User: I want to learn what makes a binder better against this target, a DUF1737 domain-containing protein from bacteria. These are the two chains.
Target: MKGYRFITSDDTSEFCHRVTEAISNGWKLYGEPKMTFDKKRGVMRCAQAVIKNSPQKKYSKKMKLSSI
Starting binder: MSDDFNWDFEFFFPEGLSDEELEAVDEQLADIFEKISEKDLGRKEAEKVINSEFSDFVKSRGFDVDDDEVHSKLISEISS

Here is the predicted structure of the unmutated complex.
């Protein structure tokens, strides 16, 4: 089973905290951080994907997803 | 009414994803993230764009993802 999480925040310590929380729960960084500028607020926005690899589950798509 | 919001939505793929599939998911969400910022979309319009584009992407690729869980997570992060 593969978990994917997309986390966005302003480019502040809040972003780092949210990503670190994910890492502490077993998520791993995927790809580079994404950044874009919010013109209305005049701030940078950050995005980071994180993934979580479960041990192989070879059974069908009907397996319950509760264990991520 | 605020135009800023933080995302934190989780997707679960029971079958897993290949490296190519993972890249496609990441690229799609990154593209939506940039569109929302560049077009100054409000929260409600951004939610519609995310749900519509990502749902269509998932269906067109044949990914097995729990759409109800994606929808619930997104609403919780944006609405609260």
């Amino acid at each position: 089973m593969k978990g994917y999480r997309f986390i966005t925040s302003d480019d502040t310590s809040e972003f780092c905290h949210r990503v670190t929380e994910a890492i502490s729960n077993g998520w791993k960084l995927y790809g580079e951080p994404k950044m874009t500028f919010d013109k209305k607020r005049g701030v940078m926005r950050c995005a980071q994907a994180v993934i979580k690899n479960s041990p192989q589950k070879k059974y069908s798509k009907k397996m319950k997803l509760s264990s991520i | 009414m605020s135009d800023d919001f933080n995302w934190d939505f989780e997707f679960f793929f029971p079958e897993g994803l290949s490296d190519e599939e993972l890249e496609a998911v990441d690229e799609q969400l990154a593209d939506i993230f940039e569109k929302i910022s560049e077009k100054d979309l409000g929260r409600k319009e951004a939610e519609k764009v995310i749900n519509s584009e990502f749902s269509d992407f998932v269906k067109s690729r044949g990914f097995d993802v729990d759409d109800d869980e994606v929808h619930s997570k997104l609403i919780s992060e944006i609405s609260s």
How does the starting design sit?

Advisor: It is an 80-residue minibinder that uses a strand and a helix. Binder residues 7 to 13 form a strand that pairs, backbone to backbone, with the target strand running from Lys2 to Thr8. Behind it, the binder's first helix lays Leu22, Val25, Asp26, Leu29, Ala30 and Phe33 over the target, mostly around Tyr4, Phe6, Tyr30 and Lys34. The target's surface is rich in positive charge, and binder acids meet some of it: Asp3 pairs with Lys40, Asp4 with Arg41, Asp8 with Arg5 and Arg18, and Asp26 with Lys34. Structures and outcomes alike are computer predictions, scored by how a model judges the interface, and nothing here is a laboratory measurement.

User: Start with the strand. What about a double mutant, Trp7Ala with Phe13Val?

Advisor: Binder Trp7 lies over target Phe6 and Thr8 and also makes backbone hydrogen bonds to Thr8. Phe13, at the strand's other end, bonds to Lys2 through its backbone. With both substitutions, predicted affinity decreases, so the starting design stays the best so far. The backbone bonds at both positions survive, but Ala7 no longer covers Phe6 or Thr8. Losing that large aromatic surface probably contributes, though the pair doesn't separate Trp7Ala from Phe13Val.

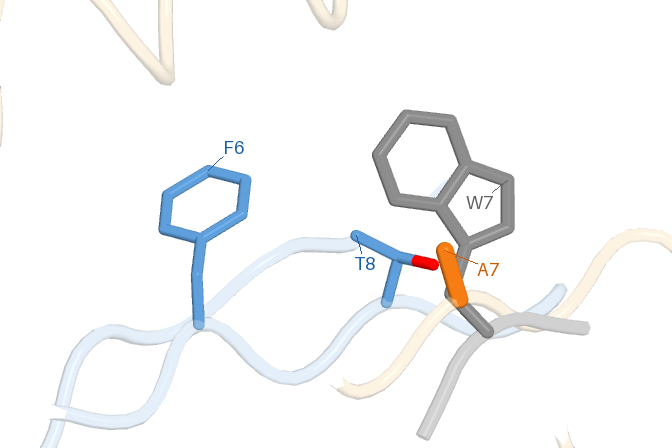
Binder Trp7Ala beside target Phe6 and Thr8, with the old side chain in gray, the new one in orange and the target residues in blue. These views use one predicted model apiece and draw its polar contacts as dashes; the description keeps to bonds found in a majority of the models.

User: Now the helix. Suppose Leu22Val is combined with Asp64Val, out in a loop?

Advisor: Leu22 sits against target Tyr4, Tyr30 and Ile51, while Asp64 has no lasting contact with the target. The modelled interaction is essentially unchanged, and the starting design is kept. Val22 still reaches Tyr4 and Tyr30, trades Ile51 for Lys2, and the binder shifts a little in its docked position. Valine is smaller but still greasy, which may be why the exchange costs so little.

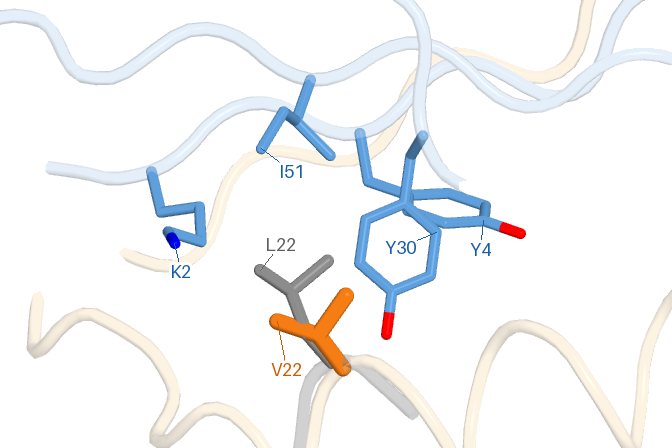
Binder Leu22Val with target Lys2, Tyr4, Tyr30 and Ile51.

User: Phe33 is further along the same helix. Could it become tyrosine, in a mutant that also carries Asp19Leu?

Advisor: Phe33 is a hub of the helix's contact surface, touching target Phe6, Thr8, Lys34, Thr36, Arg45, Cys46 and Ala47. Asp19 only grazes Tyr30. Predicted affinity drops sharply with the two together, and the starting design remains the best so far. The model no longer gives a docked arrangement reliable enough to read new contacts from. Tyrosine's added hydroxyl may sit poorly in a largely greasy contact, but Asp19Leu could share the blame.

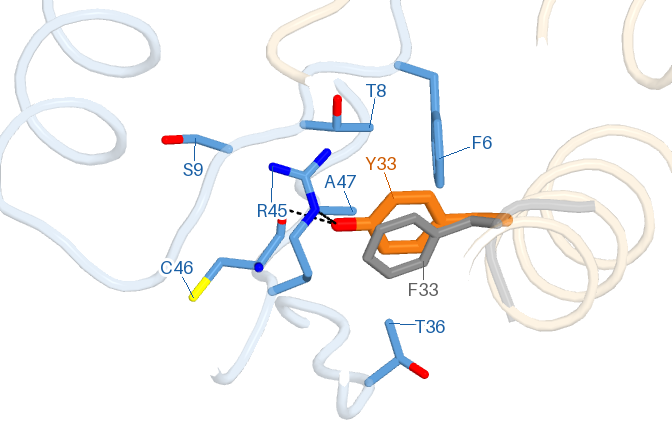
Binder Phe33Tyr with target Phe6, Thr8, Ser9, Thr36, Arg45, Cys46 and Ala47.

User: What if tryptophan goes in twice, as Asp8Trp on the strand and Val25Trp on the helix?

Advisor: Asp8 forms salt bridges with target Arg5 and Arg18, and Val25 rests on target Tyr4. This mutant also fares far worse in the predictions, so neither substitution is carried forward. Its placement on the target is too uncertain to list contacts. Asp8Trp removes a negative charge facing two arginines, and both substitutions add bulk; either could be responsible.

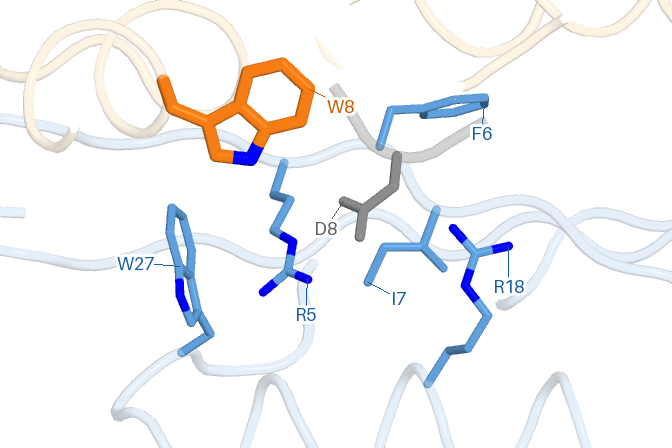
Binder Asp8Trp, with the mutant laid onto the earlier design's pose, near target Arg5, Phe6, Ile7, Arg18 and Trp27.

User: Next, a single substitution just before the strand: Phe5Ile?

Advisor: Phe5 is in a loop, and its noted contact is a hydrogen bond from its own backbone to target Arg45. Swapping the side chain leaves predicted affinity about where it was, and the starting design stays in place. Ile5 keeps the backbone bond to Arg45 and gains another to Thr8 as the pose moves slightly. Since the backbone does the bonding, the side chain's identity may matter little here.

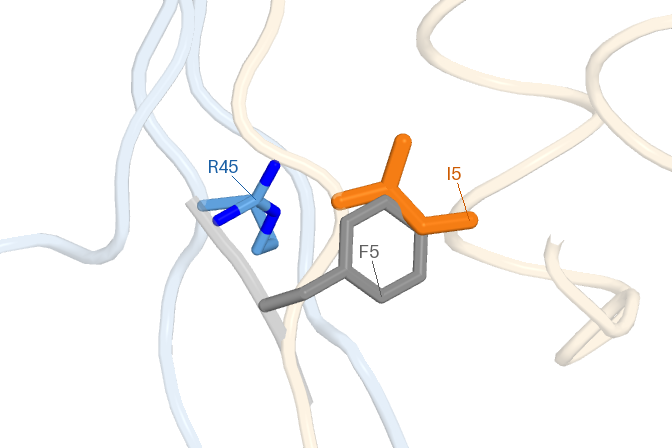
Binder Phe5Ile beside target Arg45.

User: Asp40 is a loop residue near target Lys40 but also near target Asp38. Does Asp40Gln change the picture?

Advisor: Not noticeably: the modelled interaction is as strong as before, no more, and the best design so far keeps Asp40. The aspartate lies against Lys40 with the like charge of Asp38 close by. Gln40 makes only light contact with target Lys39 and Lys40, while binder Phe12 picks up target Trp27 after a shift in pose. Neutral glutamine gives up attraction to lysine but also repulsion from Asp38, and the two may roughly cancel.

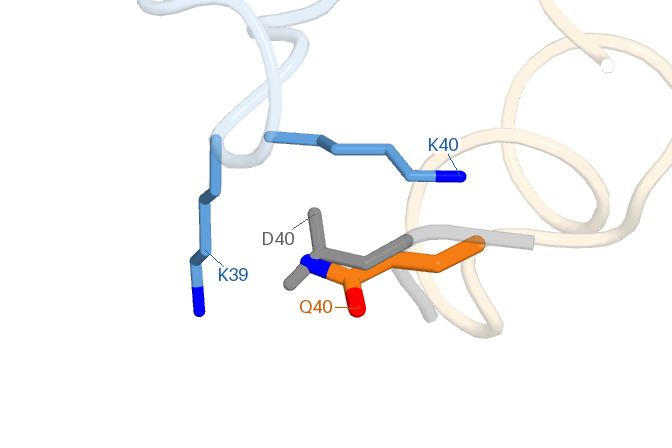
Binder Asp40Gln with target Lys39 and Lys40.

User: Back to position 8. If Asp8 becomes glutamate, the charge stays and the side chain grows. What then?

Advisor: Asp8 bridges to both Arg5 and Arg18 of the target. With Asp8Glu, predicted affinity holds level, and the starting design is retained. Glu8 keeps its salt bridge with Arg5 but loses the one with Arg18. Keeping the negative charge probably preserves most of what the position offers.

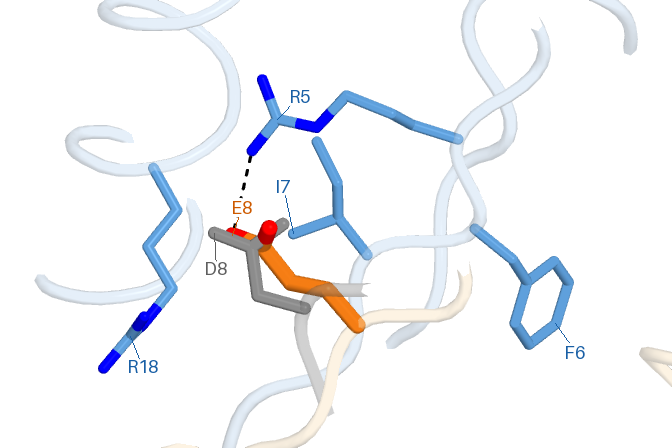
Binder Asp8Glu with target Arg5, Phe6, Ile7 and Arg18.

User: And a mutant that trims the helix, with Ala30Gly and Phe33Ser?

Advisor: Ala30 rests on target Lys34, and Phe33 makes the broad contact described earlier. Trimming both makes the modelled interaction weaker, so the best design so far is again the starting one. Ser33 touches only Phe6, Gly30 lightly brushes Phe6 and Lys34, and the pose moves. The lost aromatic surface is a likely cause, although the glycine may add to the harm.

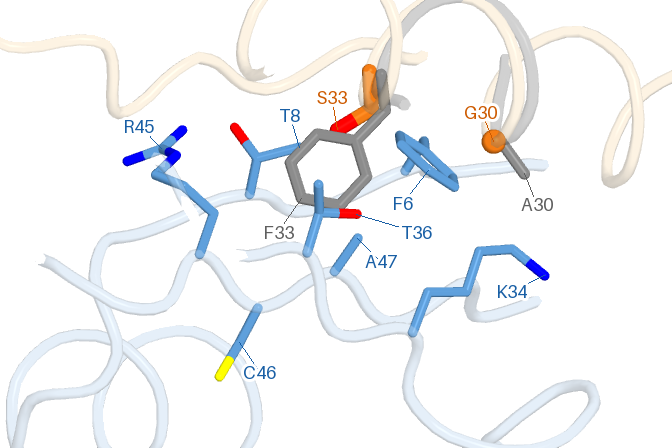
Binder Phe33Ser and Ala30Gly with target Phe6, Thr8, Lys34, Thr36, Arg45, Cys46 and Ala47.

User: Asn6 sits in the loop before the strand. Could it carry a charge, as Asn6Asp, alongside Phe13Ile?

Advisor: Asn6 touches target Ser9 and hydrogen-bonds to Arg45; Phe13 contributes its backbone bond to Lys2. The two substitutions together give no clear change in predicted affinity, and they are not kept. Asp6 gains salt bridges with Arg18 and Arg45 but comes near the like charge of target Asp10. Ile13 keeps the backbone bond and touches Lys2 and Tyr4. Attraction to the arginines may be offset by repulsion from Asp10.

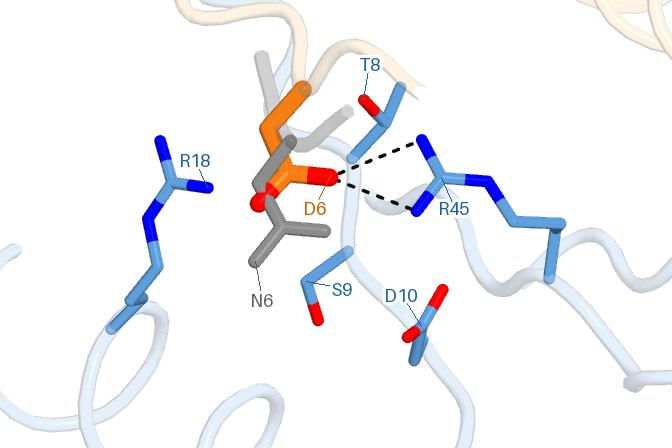
Binder Asn6Asp with target Thr8, Ser9, Asp10, Arg18 and Arg45.

User: What if Asn6 is cut back to alanine instead, with Asp8Glu added?

Advisor: That takes away Asn6's hydrogen bond to target Arg45, while Asp8 starts from its two arginine bridges. The result is again level with the best design so far, which stays unchanged. Ala6 lies against Ser9 and Arg18, and Glu8 bridges to Arg5 and touches Ile7. Nearby, binder Asp4 now bonds to the backbone of target Asp10, and Phe5 rests on Arg45. These neighbouring contacts may make up for the lost one.

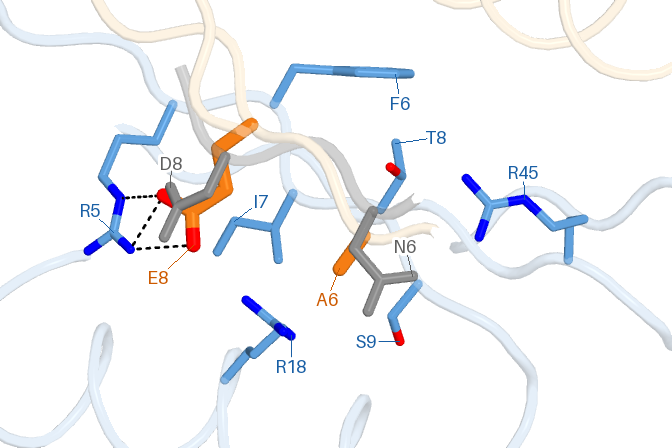
Binder Asn6Ala and Asp8Glu with target Arg5, Phe6, Ile7, Thr8, Ser9, Arg18 and Arg45.

User: Try Phe5 once more, this time as Phe5Tyr together with Glu38Arg at the end of the helix.

Advisor: Phe5 offers its backbone bond to target Arg45, and Glu38 merely skims Thr36. Predicted affinity neither rises nor falls appreciably, so the starting residues stay. Tyr5 bonds through its backbone to both Thr8 and Arg45, and Arg38 has no lasting target contact. As with isoleucine, the backbone role at position 5 survives the new side chain.

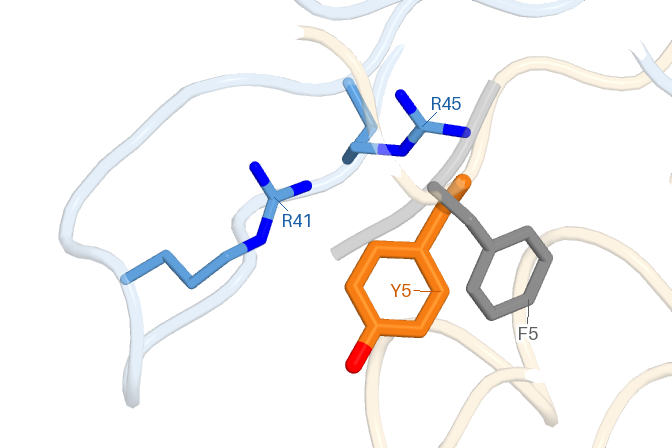
Binder Phe5Tyr with target Arg41 and Arg45.

User: Phe12 points toward the target's far end. How does Phe12Trp do when paired with Asn6Leu?

Advisor: Phe12 packs against target Leu65 and Ile68, and Asn6 holds Ser9 and Arg45. The mutant comes out on a par with the best design so far and does not replace it. Trp12 moves to a different patch, Met1, Lys2, Gly3, Trp27 and Ser54, as the pose shifts. Leu6 makes only faint contacts with Thr8, Ser9 and Arg45. The larger aromatic ring finds new surface, which may balance what leucine gives up.

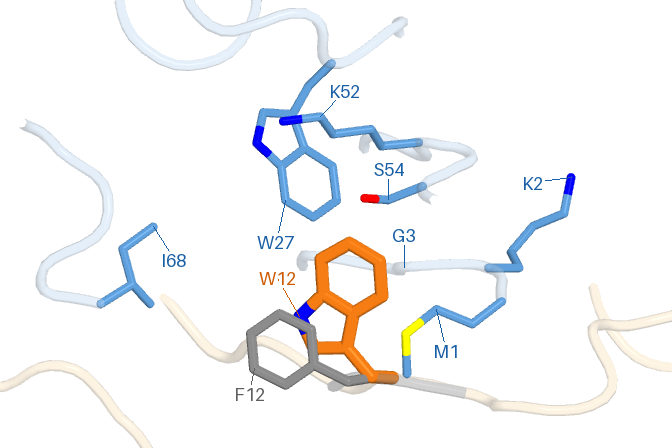
Binder Phe12Trp with target Met1, Lys2, Gly3, Trp27, Lys52, Ser54 and Ile68.

User: In the middle of the helix, what does the single substitution Leu29Met do?

Advisor: Leu29 sits on target Tyr4 and Phe6. With methionine there, predicted affinity increases, and Leu29Met becomes part of the best design so far. Met29 touches the same two aromatics. The pose shifts, and binder Phe5 now meets Arg41, Asn6 bonds to the backbone of Asp10, and Asp8 touches Ile7. Methionine's flexible, greasy side chain may suit the two rings, but its own contact list doesn't explain the gain.

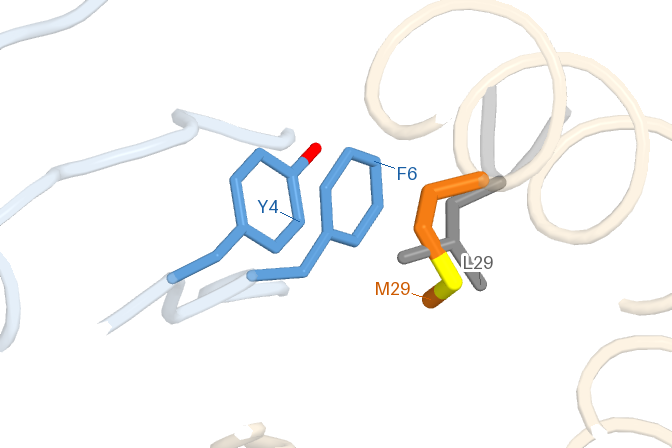
Binder Leu29Met with target Tyr4 and Phe6.

User: With Met29 in place, does Ser76Pro matter? It lies on the binder's second strand.

Advisor: Ser76 has no steady contact with the target. The substitution leaves the modelled interaction much as it was, and Ser76 is kept. Pro76 just grazes target Arg18, while Asp8 loses its touch on Ile7. A position this marginal to the interface probably has little to offer.

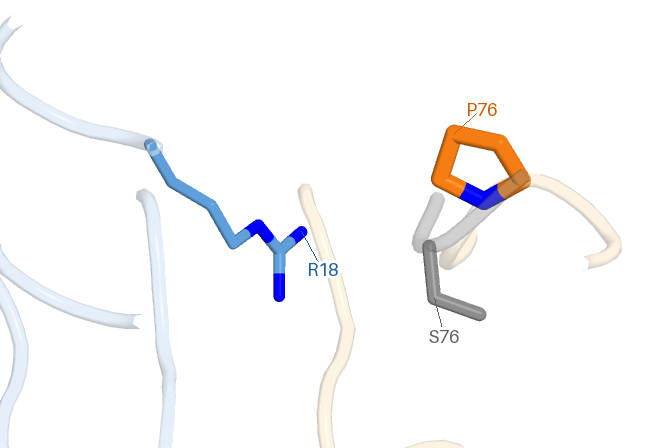
Binder Ser76Pro near target Arg18, with the old binder laid onto the new pose.

User: Glu10 is on the pairing strand. What about Glu10Thr?

Advisor: In the best design so far, Glu10 lies along target Arg5. Predicted affinity stays about the same with threonine, so Glu10 remains. Thr10 still touches Arg5 and also reaches Trp27. Glutamate has no salt bridge in this pose, which may be why losing its charge costs little.

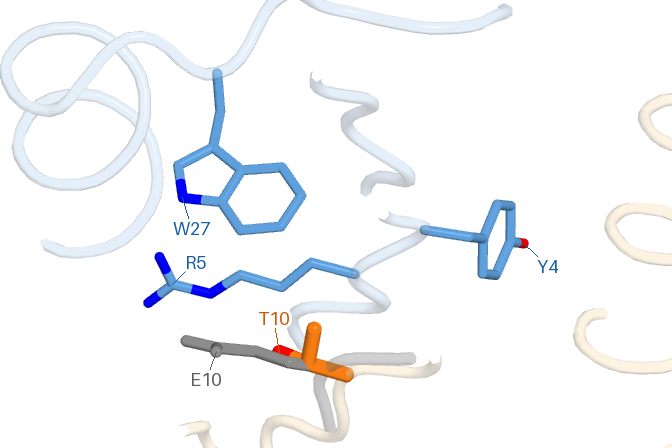
Binder Glu10Thr with target Tyr4, Arg5 and Trp27.

User: Consider a mutant with Phe11Glu on the strand and Asp40Ser in the loop.

Advisor: Phe11 pairs with target Tyr4 through its backbone. Asp40 now forms a salt bridge with Arg41 and touches Asp38 and Lys40. Changing both brings a severe predicted loss, and the design with Met29 remains the best. No dependable docked arrangement is left to inspect. A charged side chain near Tyr4 may be unwelcome, and Asp40Ser also removes a charge that pairs with Arg41; the mutant can't apportion the damage.

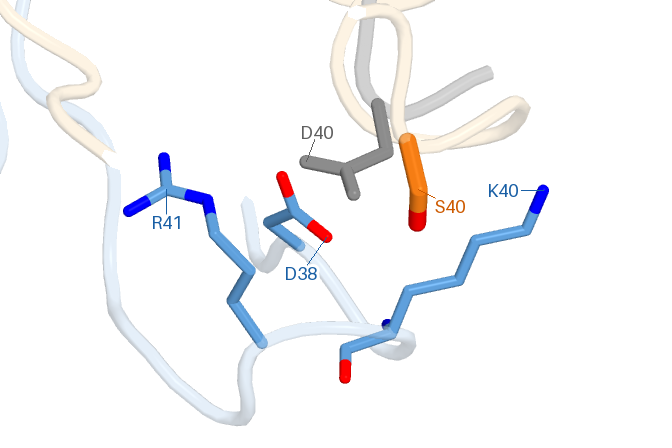
Binder Asp40Ser, with the mutant laid onto the earlier design's pose, near target Asp38, Lys40 and Arg41.

User: Then what if Phe11 becomes valine, with Met1Ser at the chain's start?

Advisor: Phe11 has that backbone pairing with Tyr4, while Met1 touches nothing on the target steadily. This time the modelled interaction gets stronger, and both Phe11Val and Met1Ser are carried forward. Val11 keeps the backbone pairing and adds side-chain contact with Tyr4; Ser1 stays clear of the target. A compact greasy residue seems to fit beside Tyr4, though Met1Ser was not tested separately.

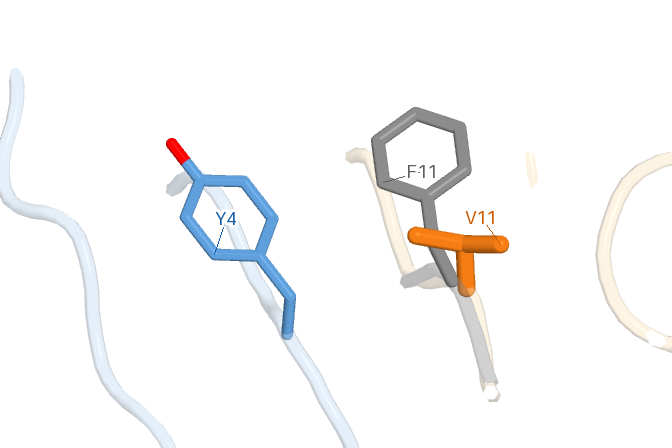
Binder Phe11Val with target Tyr4.

User: Could the helix use more acid, as Val25Glu plus Asp26Glu?

Advisor: Val25 rests on target Tyr4. Asp26 hydrogen-bonds to Tyr4, touches Tyr30 and forms a salt bridge with Lys34. Predicted affinity decreases with both replaced, so Val25 and Asp26 stay. Glu25 still touches Tyr4, and Glu26 keeps Lys34 and Tyr30 but loses Tyr4 altogether. That lost hydrogen bond may matter, as may the charge placed at position 25; the two effects aren't separated.

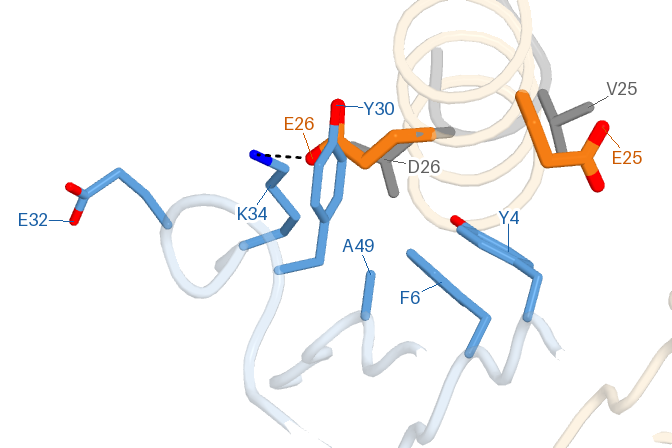
Binder Asp26Glu and Val25Glu with target Tyr4, Phe6, Tyr30, Glu32, Lys34 and Ala49.

User: One more look at position 8: Asp8Asn, combined with Leu17Met in the loop before the helix?

Advisor: Asp8 currently bridges to target Arg5, and Leu17 sits on Lys2. Together the substitutions raise predicted affinity, and both join the best design so far. Asn8 gives up the salt bridge but touches Arg5 and Ile7 and hydrogen-bonds to Arg18. Binder Glu10 takes over a salt bridge with Arg5, and Phe12 reaches Pro55. Met17 stays on Lys2. The new polar contacts may compensate for the lost charge, but the share due to each substitution is unknown.

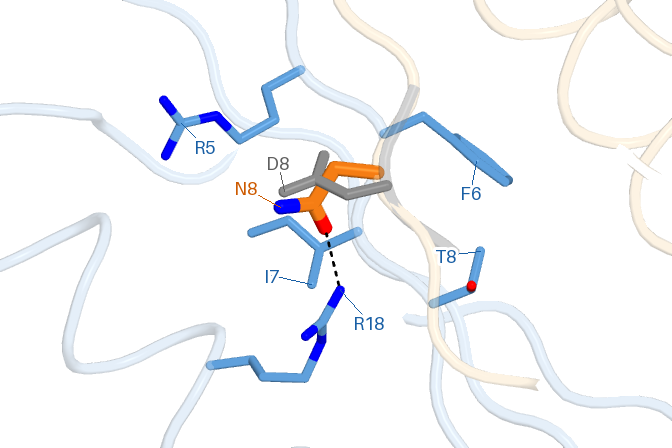
Binder Asp8Asn with target Arg5, Phe6, Ile7, Thr8 and Arg18.

User: Which design stands as the overall best, and how does it compare with the start?

Advisor: It is the one carrying Met1Ser, Asp8Asn, Phe11Val, Leu17Met and Leu29Met. Its predicted affinity is much higher than the starting design's, and the model is confident in its interface.
Final binder: SSDDFNWNFEVFFPEGMSDEELEAVDEQMADIFEKISEKDLGRKEAEKVINSEFSDFVKSRGFDVDDDEVHSKLISEISS

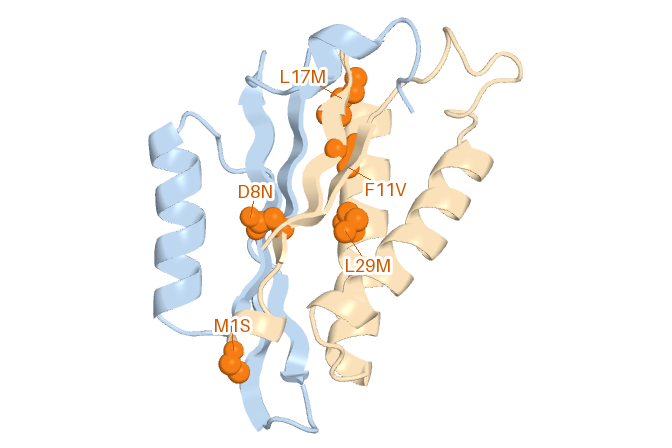
The whole final complex, with the target in pale blue, the binder in pale orange and the side chains that differ from the start shown as orange spheres.

User: So what does this target want from a binder?

Advisor: The predictions favor a strand that pairs with target residues Lys2 to Thr8, backed by a helix with a greasy face and a well-placed acid.

On the strand, they favor keeping Trp7 over Phe6 and Thr8, with a compact greasy residue such as valine at position 11 beside Tyr4. Glutamate at 11 belongs to a mutant that fails badly, though with a partner change. Position 8 wants something that can engage Arg5 or Arg18: aspartate and glutamate both serve, and asparagine appears in the improved design. Tryptophan there is a poor bet, with the caveat that it was tried alongside Val25Trp.

On the helix, methionine at 29 has the clearest support, because it improves the prediction by itself. Phenylalanine at 33 looks central: both mutants that replace it lose ground, each with a second change. Val25 and Asp26 are also best left alone, since the former suits Tyr4 and the latter joins Tyr4 to Lys34. Leu22 seems to tolerate valine.

Positions 5, 6, 10 and 12 look forgiving, so they are less promising places to seek large gains. At 40, glutamine is tolerated, while serine is unresolved because it came with Phe11Glu.

The things to avoid are stripping away the aromatic surface at 7 and 33, putting charge against Tyr4 at 11 or 25, and assuming that more acid always helps because the target is basic. Several of these lessons rest on paired substitutions, so testing each one singly is the sensible next step.